Client: The target is a y4mF family transcriptional regulator from Nocardia farcinica.

Target sequence: MTEWQHVGELTRQVAAELRVQRAALDWTQQDLAQRVGIPHDALARIEACGSSIDLDLLTRFAAVFALDPPDFLAAAIRNSEQRLRDGNLYLPDGSLDPVQVSVAPPSKEHLAMLRATREERKRQRGE

Starting minibinder: SNKLGFPITPFTLREMQAEVLKKMPPEYRQDFADFSVALLALALQMPRSIIQEKAEGFVEAMQRFEKGELSASALIDKEQELIDELMPLQ

Folding the sequences together gives this model.
């Protein structure tokens, strides 16, 4: 029923990377759609993780960014993992990172770490 | 029933959290973001009816924060409370 039931983790990583790469070039979503040769609303659905990305379309995305497809996929994976490690929920264009909503549920240990980190920050502020 | 007049889903939570972050004081921003990621990961594992039922208080807290009626620290407390309510249900 939810949109993530229709797309998997790698698709979410690629969708996020489209926003990263086009923001680095100072392109709008419409600019990227035009260069790839798809309708603007089709790209909007892809970036919102509302549709899958076939291999031919993936290849066209990589080519627009001057990357071989394996390098584009590696960048998508690497950049999403870095955002997770940094705790950065948002992409450079200001939108919510769709990959981080698809990560496994937090463990009790992870939550304890987040709470401890918050308490340390509060102490540093004198709270 | 839904006192807020709109469906509460992981998607609407994500959109509201994004708006909150734009207004979040810098010193609280990372804490809110950290717990927001955890909350969304939990919410994706829940039936929609559970999210609708359990998340109303947090959604109201985000709205109050947007109006300047709730502190950033109190909002993060509400986010942690919702996480604590959802953890046993997964």

Consultant: All structures and outcomes here are computed predictions, so real binding may differ.

Client: Does A18S/L21A/L44A in the binder compromise recognition of the target?

Consultant: No, predicted recognition is about the same. Ala18 and Leu21 in helix 1 give up their contact with the target's Tyr90, position 44 loses a faint one with its Val101, and the binder shifts. These contacts seem dispensable here. The starting sequence remains the working design.

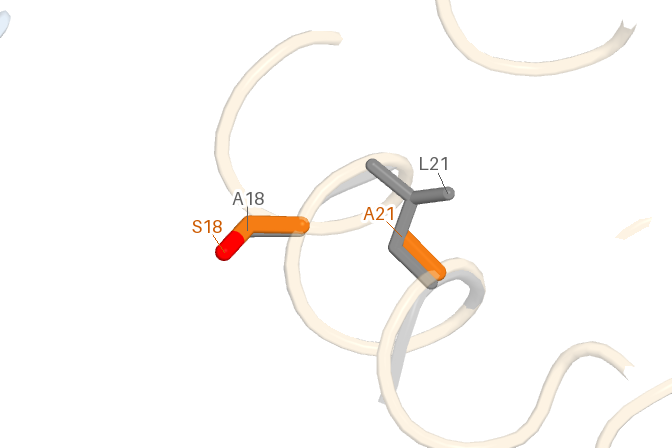
A18S and L21A, with the old binder overlaid on the new pose and no target residue near enough to draw; close-ups show old side chains gray, new ones orange and target residues blue. Only one of the repeated predictions is pictured each time, with dashes for its possible hydrogen bonds; the text follows the consensus of the predictions, so the two can differ.

Client: If the S73D variant were made, would it lose its grip?

Consultant: No, its predicted grip stays similar, and it is not kept. In helix 4, Ser73 hydrogen-bonds to the target's Arg118. Aspartate forms salt bridges with Arg118 and Lys122 but sits near the target's like-charged Glu127. The binder also shifts and sheds contacts elsewhere, perhaps cancelling any benefit.

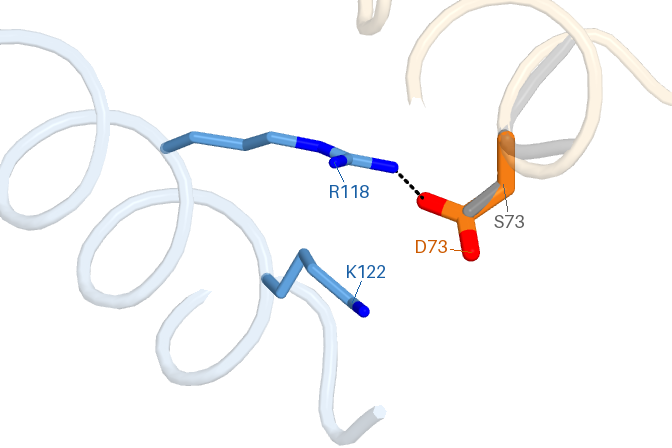
S73D beside target Arg118 and Lys122, with the old binder overlaid on the new pose.

Client: What is the expected outcome of R14Y/R48T/S73N against the working design?

Consultant: Binding is likely improved, and this becomes the working design. Arg14 rests on the target's Leu96, whereas tyrosine spreads across its Ala48, Leu96 and Pro98 and hydrogen-bonds to the Leu96 backbone. Asn73 adds a hydrogen bond to the target's Glu127, while binder position 48 makes no lasting contact either way. An aromatic ring plausibly suits that nonpolar patch, though its share is not isolated.

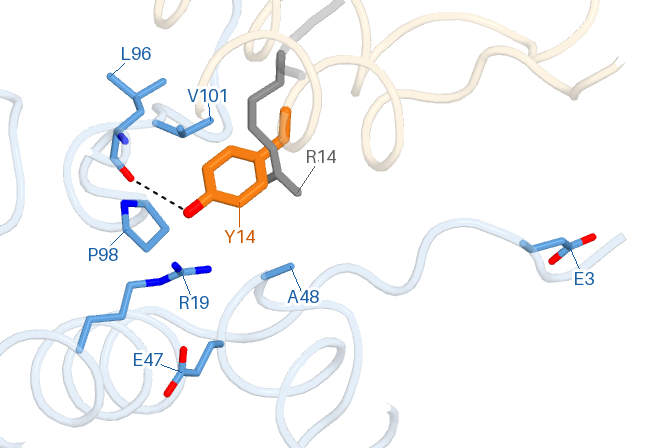
R14Y among target residues including Ala48, Leu96 and Pro98.

Client: Does the Q80E variant hold the target more tightly?

Consultant: Seemingly not; its predicted grip is similar, so Gln80 stays. A hydrogen bond to the target's Arg118 gives way to salt bridges with Arg115 and Arg118. Binder Asp77 and Asp84 already pair with those arginines, so another acid may add little.

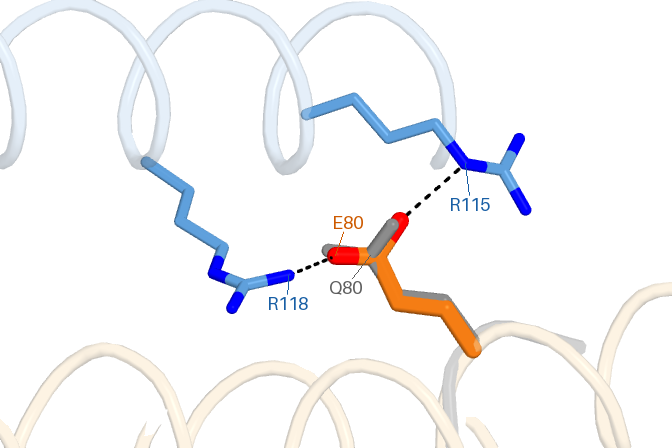
Q80E beside target Arg115 and Arg118.

Client: What would A38L/Q45H/D84N do to target engagement?

Consultant: Probably little, by prediction, and the working design stands. In helix 2, Leu38 extends alanine's contact with the target's Pro106 to Leu111 and Leu114. However, His45 loses glutamine's hold on the target's Val103 backbone and Pro105, and Asn84 drops the salt bridge to its Arg115. Extra nonpolar contact may offset the polar losses.

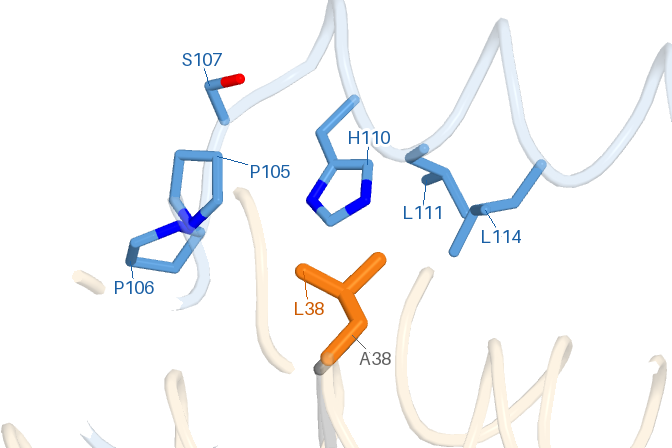
A38L near target Pro106, Leu111 and Leu114.

Client: Does F11D/L21A/N73D compromise recognition?

Consultant: No, predicted recognition improves, and all three substitutions enter the working design. Position 11 moves from the target's Ala48 to its Gly50, and Ala21 keeps leucine's contacts with its Tyr90 and Leu96. Asp73 trades side-chain hydrogen bonds for salt bridges with the target's Arg118 and Lys122, while binder Lys22 gains one with Asp93. Charge pairing may help, but Asp73 alone brought no gain earlier, so the credit cannot be assigned.

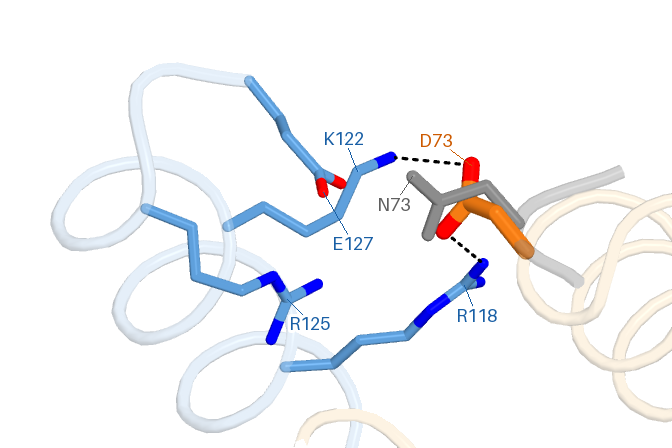
N73D among target Arg118, Lys122, Arg125 and Glu127.

Client: Would an L42E variant lose its grip?

Consultant: Yes, its predicted grip loosens sharply, and it is discarded. Leu42 in helix 2 lies against the target's Pro106; with glutamate, no reliable binding arrangement emerges. A carboxylate is costly to shield from water and proline offers it no partner, so this lone substitution suggests a need for nonpolar contact.

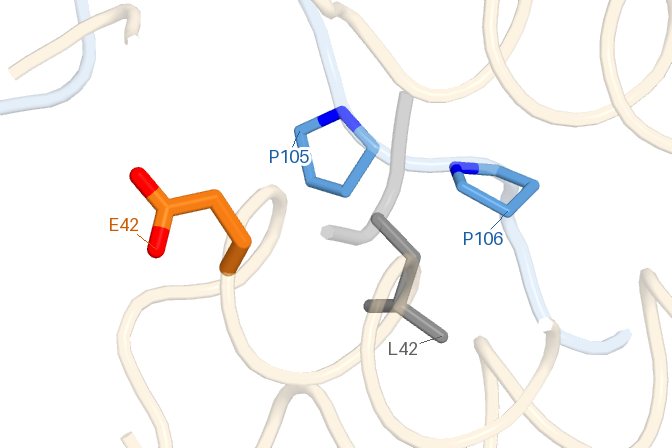
L42E near target Pro105 and Pro106, with the variant overlaid on the earlier pose.

Client: How is D11Q/A41V/D73E expected to compare?

Consultant: Binding is likely much impaired, so it is dropped. Gln11 leaves the target's Gly50, Val41 moves from its Ser102 to Val101, Pro105 and Pro106, and Glu73 preserves aspartate's salt bridges. Binder Tyr14 loses the target's Trp4, Ala48 and Pro98. The branched valine may crowd the loop, or the change at 11 may unseat helix 1.

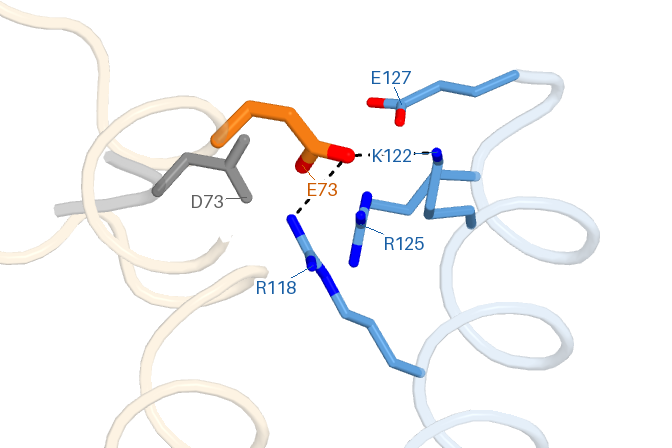
D73E among target Arg118, Lys122, Arg125 and Glu127.

Client: Does V37L hold on more tightly?

Consultant: Seemingly yes; the predicted grip tightens, and Leu37 joins the working design. Both valine and leucine touch the target's Leu89, so the contacts alone do not explain it. Leucine may fill the space better, and it generally favors a helix more than valine does.

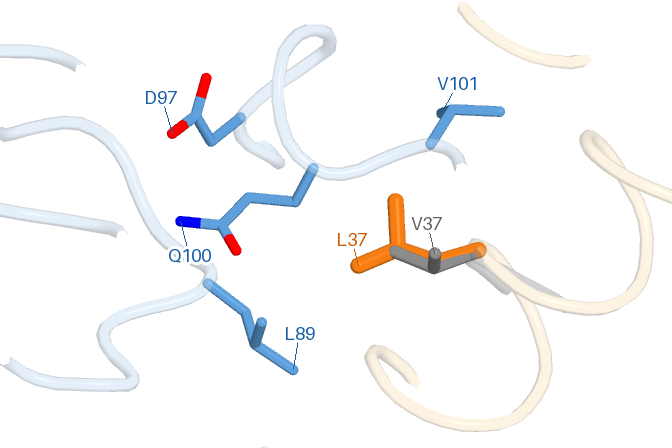
V37L near target Leu89, Asp97, Gln100 and Val101.

Client: What consequence do you predict for A18M/F35N/D84A?

Consultant: Probably far weaker engagement, so none is kept. Met18 reaches beyond the target's Ser95 to Arg19 and Ala48. Phe35 lies across the target's Leu114, Arg115 and Arg118, but asparagine only grazes Leu114, and Ala84 cannot pair with Arg115. Losing the ring is a plausible cause, since it can cover both leucine and the nonpolar stems of arginines.

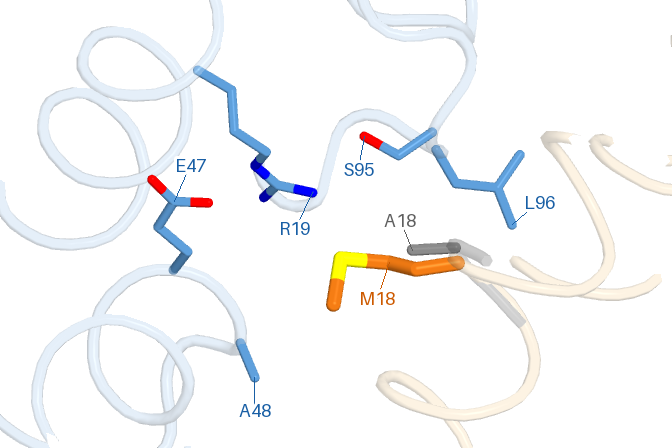
A18M near target Arg19, Ala48 and Ser95.

Client: Does A18M/K22R/D84N compromise recognition?

Consultant: Yes, predicted recognition suffers badly, and the working design is unchanged. Met18 again reaches the target's Arg19. Lys22 has a salt bridge to the target's Asp93 and a backbone hydrogen bond to Gly94; arginine loses both, bonding to the Asp93 backbone instead. Asn84 loses its charge pairing, but an earlier variant tolerated that, which points toward helix 1.

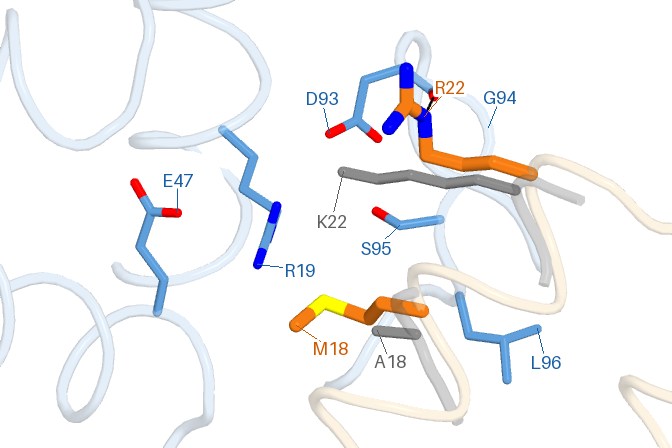
K22R and A18M near target Arg19, Asp93, Gly94 and Ser95.

Client: Would A18F/K22F/R29H lose its grip?

Consultant: Yes, the predicted grip loosens greatly, so it is set aside. Phe18 adds contacts with the target's Arg19 and Asp93, while Phe22 only brushes Asp93 and Gly94, without lysine's bonds. His29 keeps arginine's contacts with the target's Tyr90. Two large rings probably fit this polar loop poorly.

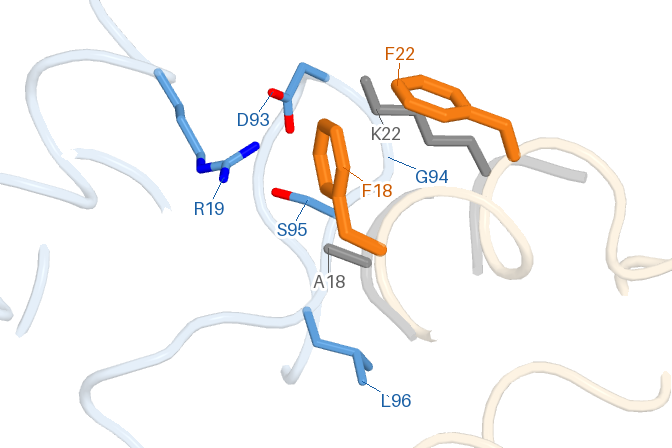
K22F and A18F near target Arg19, Asp93, Gly94 and Ser95.

Client: What outcome is expected for P10S/S36Y/A41S?

Consultant: Binding is likely far worse, and none carries forward. Ser10 loses proline's contact with the target's Thr2, and position 41 moves from its Ser102 to Val103. Unlike serine, Tyr36 settles against the target's Leu96 and hydrogen-bonds to the Asp97 backbone. Binder Tyr14 meanwhile loses Leu96, so the new ring may displace a more useful one.

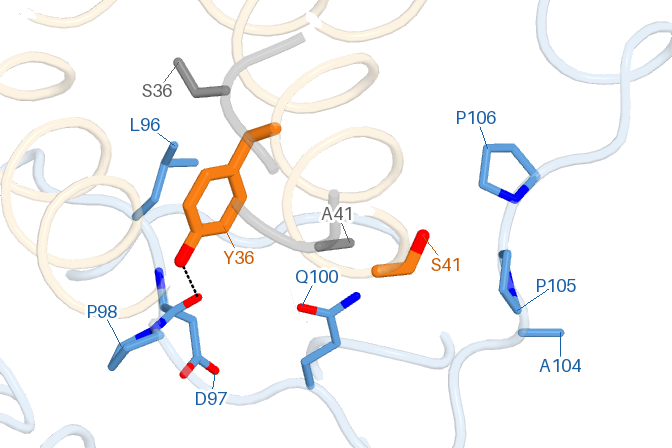
A41S and S36Y near target residues including Leu96, Asp97 and Pro105.

Client: Does A18L/D34E/D77Q hold more tightly?

Consultant: Seemingly not; its predicted grip is much looser, and it is dropped. Leu18 loses the target's Ser95, Glu34 loses aspartate's contact with Leu114 and salt bridge to Arg121, and Gln77 gives up the bridge to Arg118. The binder shifts too. Keeping the charge at 34 does not preserve its pairing here, though the substitutions cannot be separated.

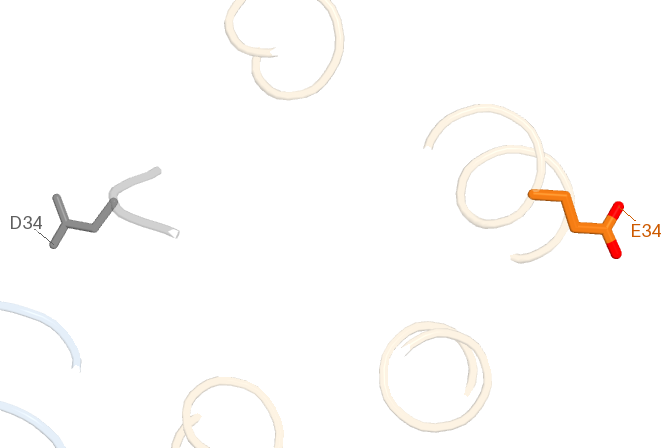
D34E, with the old binder overlaid on the new pose and no target residue near enough to draw.

Client: What would A18S/A33I/F35D do to engagement?

Consultant: It is predicted to become far weaker, so the working design stands. The binder shifts, and Ser18 leaves the target's Ser95. Ala33 nestles against the target's Leu89 and Tyr90, whereas isoleucine just skims Leu89. Asp35 loses nearly all of phenylalanine's contacts despite the arginines there, suggesting that this site values nonpolar surface over opposite charge.

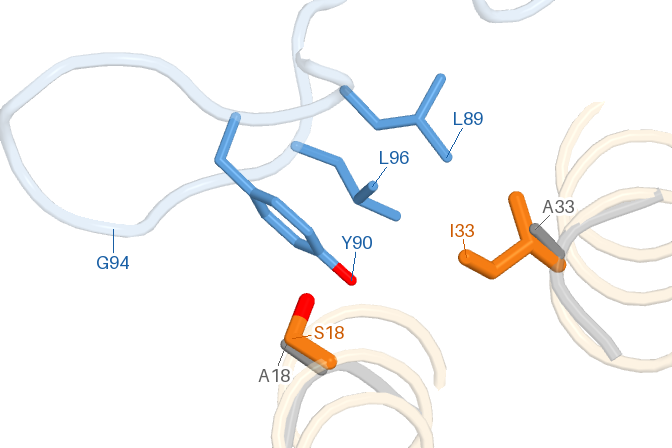
A18S and A33I near target Leu89, Tyr90, Gly94 and Leu96, with the old binder overlaid on the new pose.

Client: Does A21L/L44Q/Q45R compromise recognition?

Consultant: Yes, severely in the prediction, and it is not kept. Leu21 retains the target's Tyr90 and Leu96. Gln44 stays on its Trp4, but the backbone hydrogen bond moves from Gln5 to His6, and Arg45 loses the bond to the Val103 backbone. Helix 1 contacts rearrange as well. Earlier variants tolerated Leu21 and the loss of that Val103 bond, so the cause is unclear.

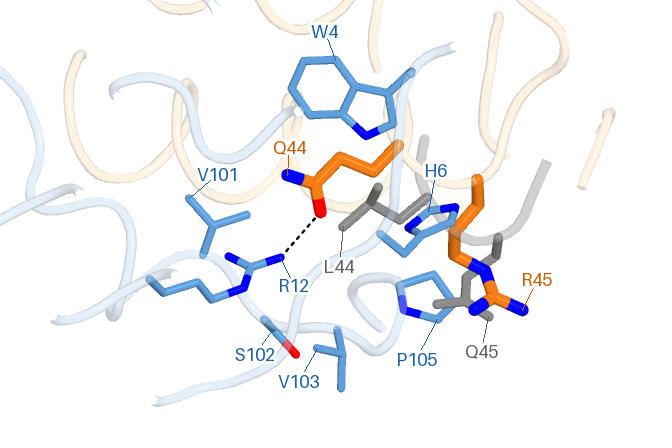
Q45R and L44Q near target Trp4, His6, Val103 and Pro105.

Client: Would F32M/A38S/D77H lose its grip?

Consultant: Yes, a much looser grip is predicted, so it is discarded. No dependable complex emerges, leaving only the old contacts as clues: Phe32 grazes the target's Leu96, Ala38 meets its Pro106, and Asp77 pairs with its Arg118. A hydroxyl at a nonpolar site and a lost acid could both contribute.

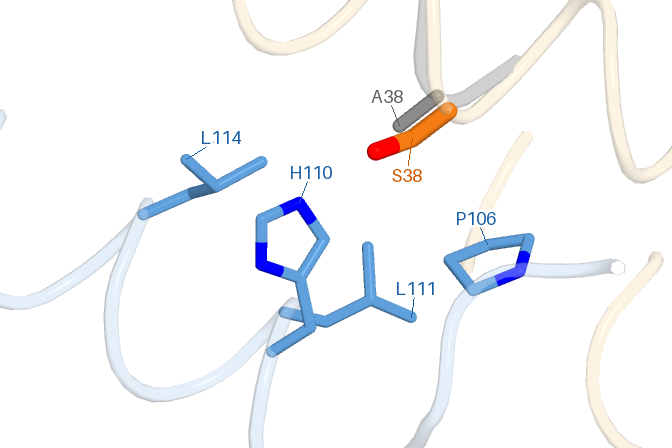
A38S near target Pro106, Leu111 and Leu114, with the variant overlaid on the earlier pose.

Client: How is Y14A/Q17M/T48P expected to fare?

Consultant: Binding is likely much impaired, and the working design stays. Ala14 still touches the target's Leu96 but loses the hydrogen bond there, along with Trp4, Ala48 and Pro98. Met17 and Pro48 lose only marginal contacts, and the binder shifts. The missing ring is a likely cause, although proline could also distort helix 3.

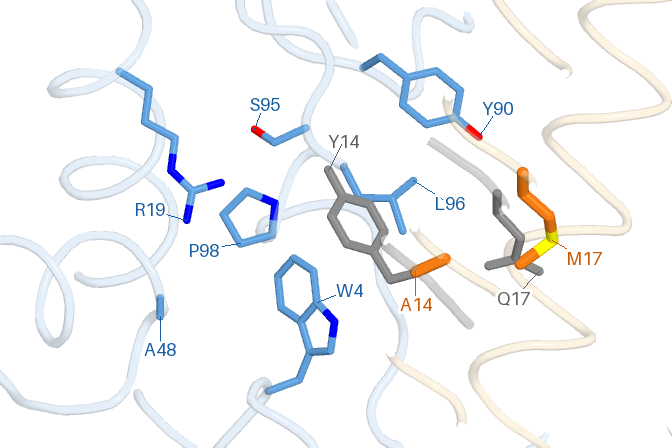
Y14A and Q17M near target Trp4, Ala48, Leu96 and Pro98.

Client: Does R29Q/D73E/Q80R hold more tightly?

Consultant: Seemingly not; the predicted grip is similar, and it is not adopted. Gln29 keeps the contacts with the target's Tyr90, including a hydrogen bond from the binder backbone. Glu73 adds a salt bridge to the target's Arg125, while Arg80 trades a hydrogen bond for like-charge proximity to its Arg115 and Arg118. These effects may balance.

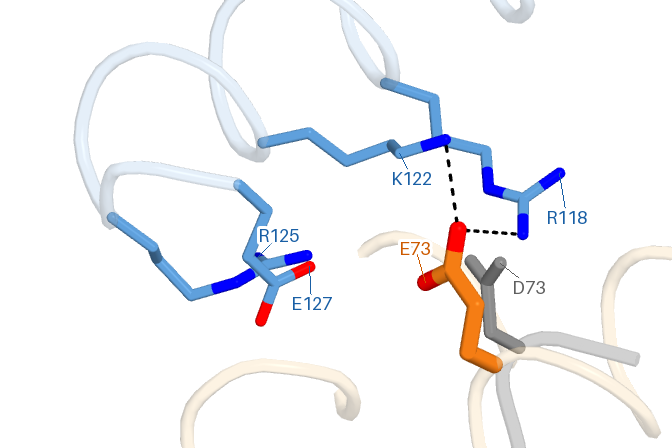
D73E among target Arg118, Lys122, Arg125 and Glu127.

Client: Which design is best overall?

Consultant: The working design, F11D/R14Y/L21A/V37L/R48T/S73D relative to the start, with far better predicted binding and a confidently modelled interface.

Final sequence: SNKLGFPITPDTLYEMQAEVAKKMPPEYRQDFADFSLALLALALQMPTSIIQEKAEGFVEAMQRFEKGELSADALIDKEQELIDELMPLQ

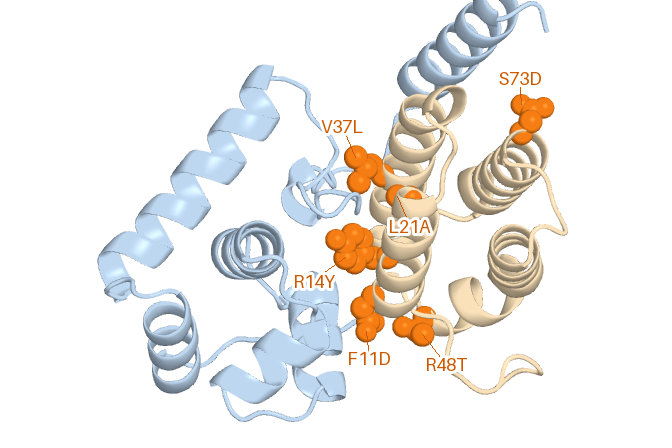
The final complex, with the target pale blue, the binder pale orange and side chains that differ from the start as orange spheres.

Client: What does this target want from a binder?

Consultant: The predictions favor nonpolar contact along its loops and acids facing its arginine-rich helix. Single substitutions give the clearest evidence: leucine over glutamate at binder position 42, against the target's Pro106, and leucine over valine at 37, against its Leu89.

Combined substitutions suggest keeping Tyr14 on the target's Leu96 and Pro98, Phe35 across its Leu114, Arg115 and Arg118, and Lys22 beside its Asp93. They also favor alanine at 18, 33 and 41, a nonpolar residue at 38, and aspartates at 34 and 77 for the target's Arg121 and Arg118. Position 73 accepts either acid, while 29 and 80 seem permissive.

The predictions argue against charge at 42, small polar residues at 35, bulk at 18 or 36, and changes that dislodge Tyr14. Extra salt bridges alone bring no predicted gain at 73 or 80.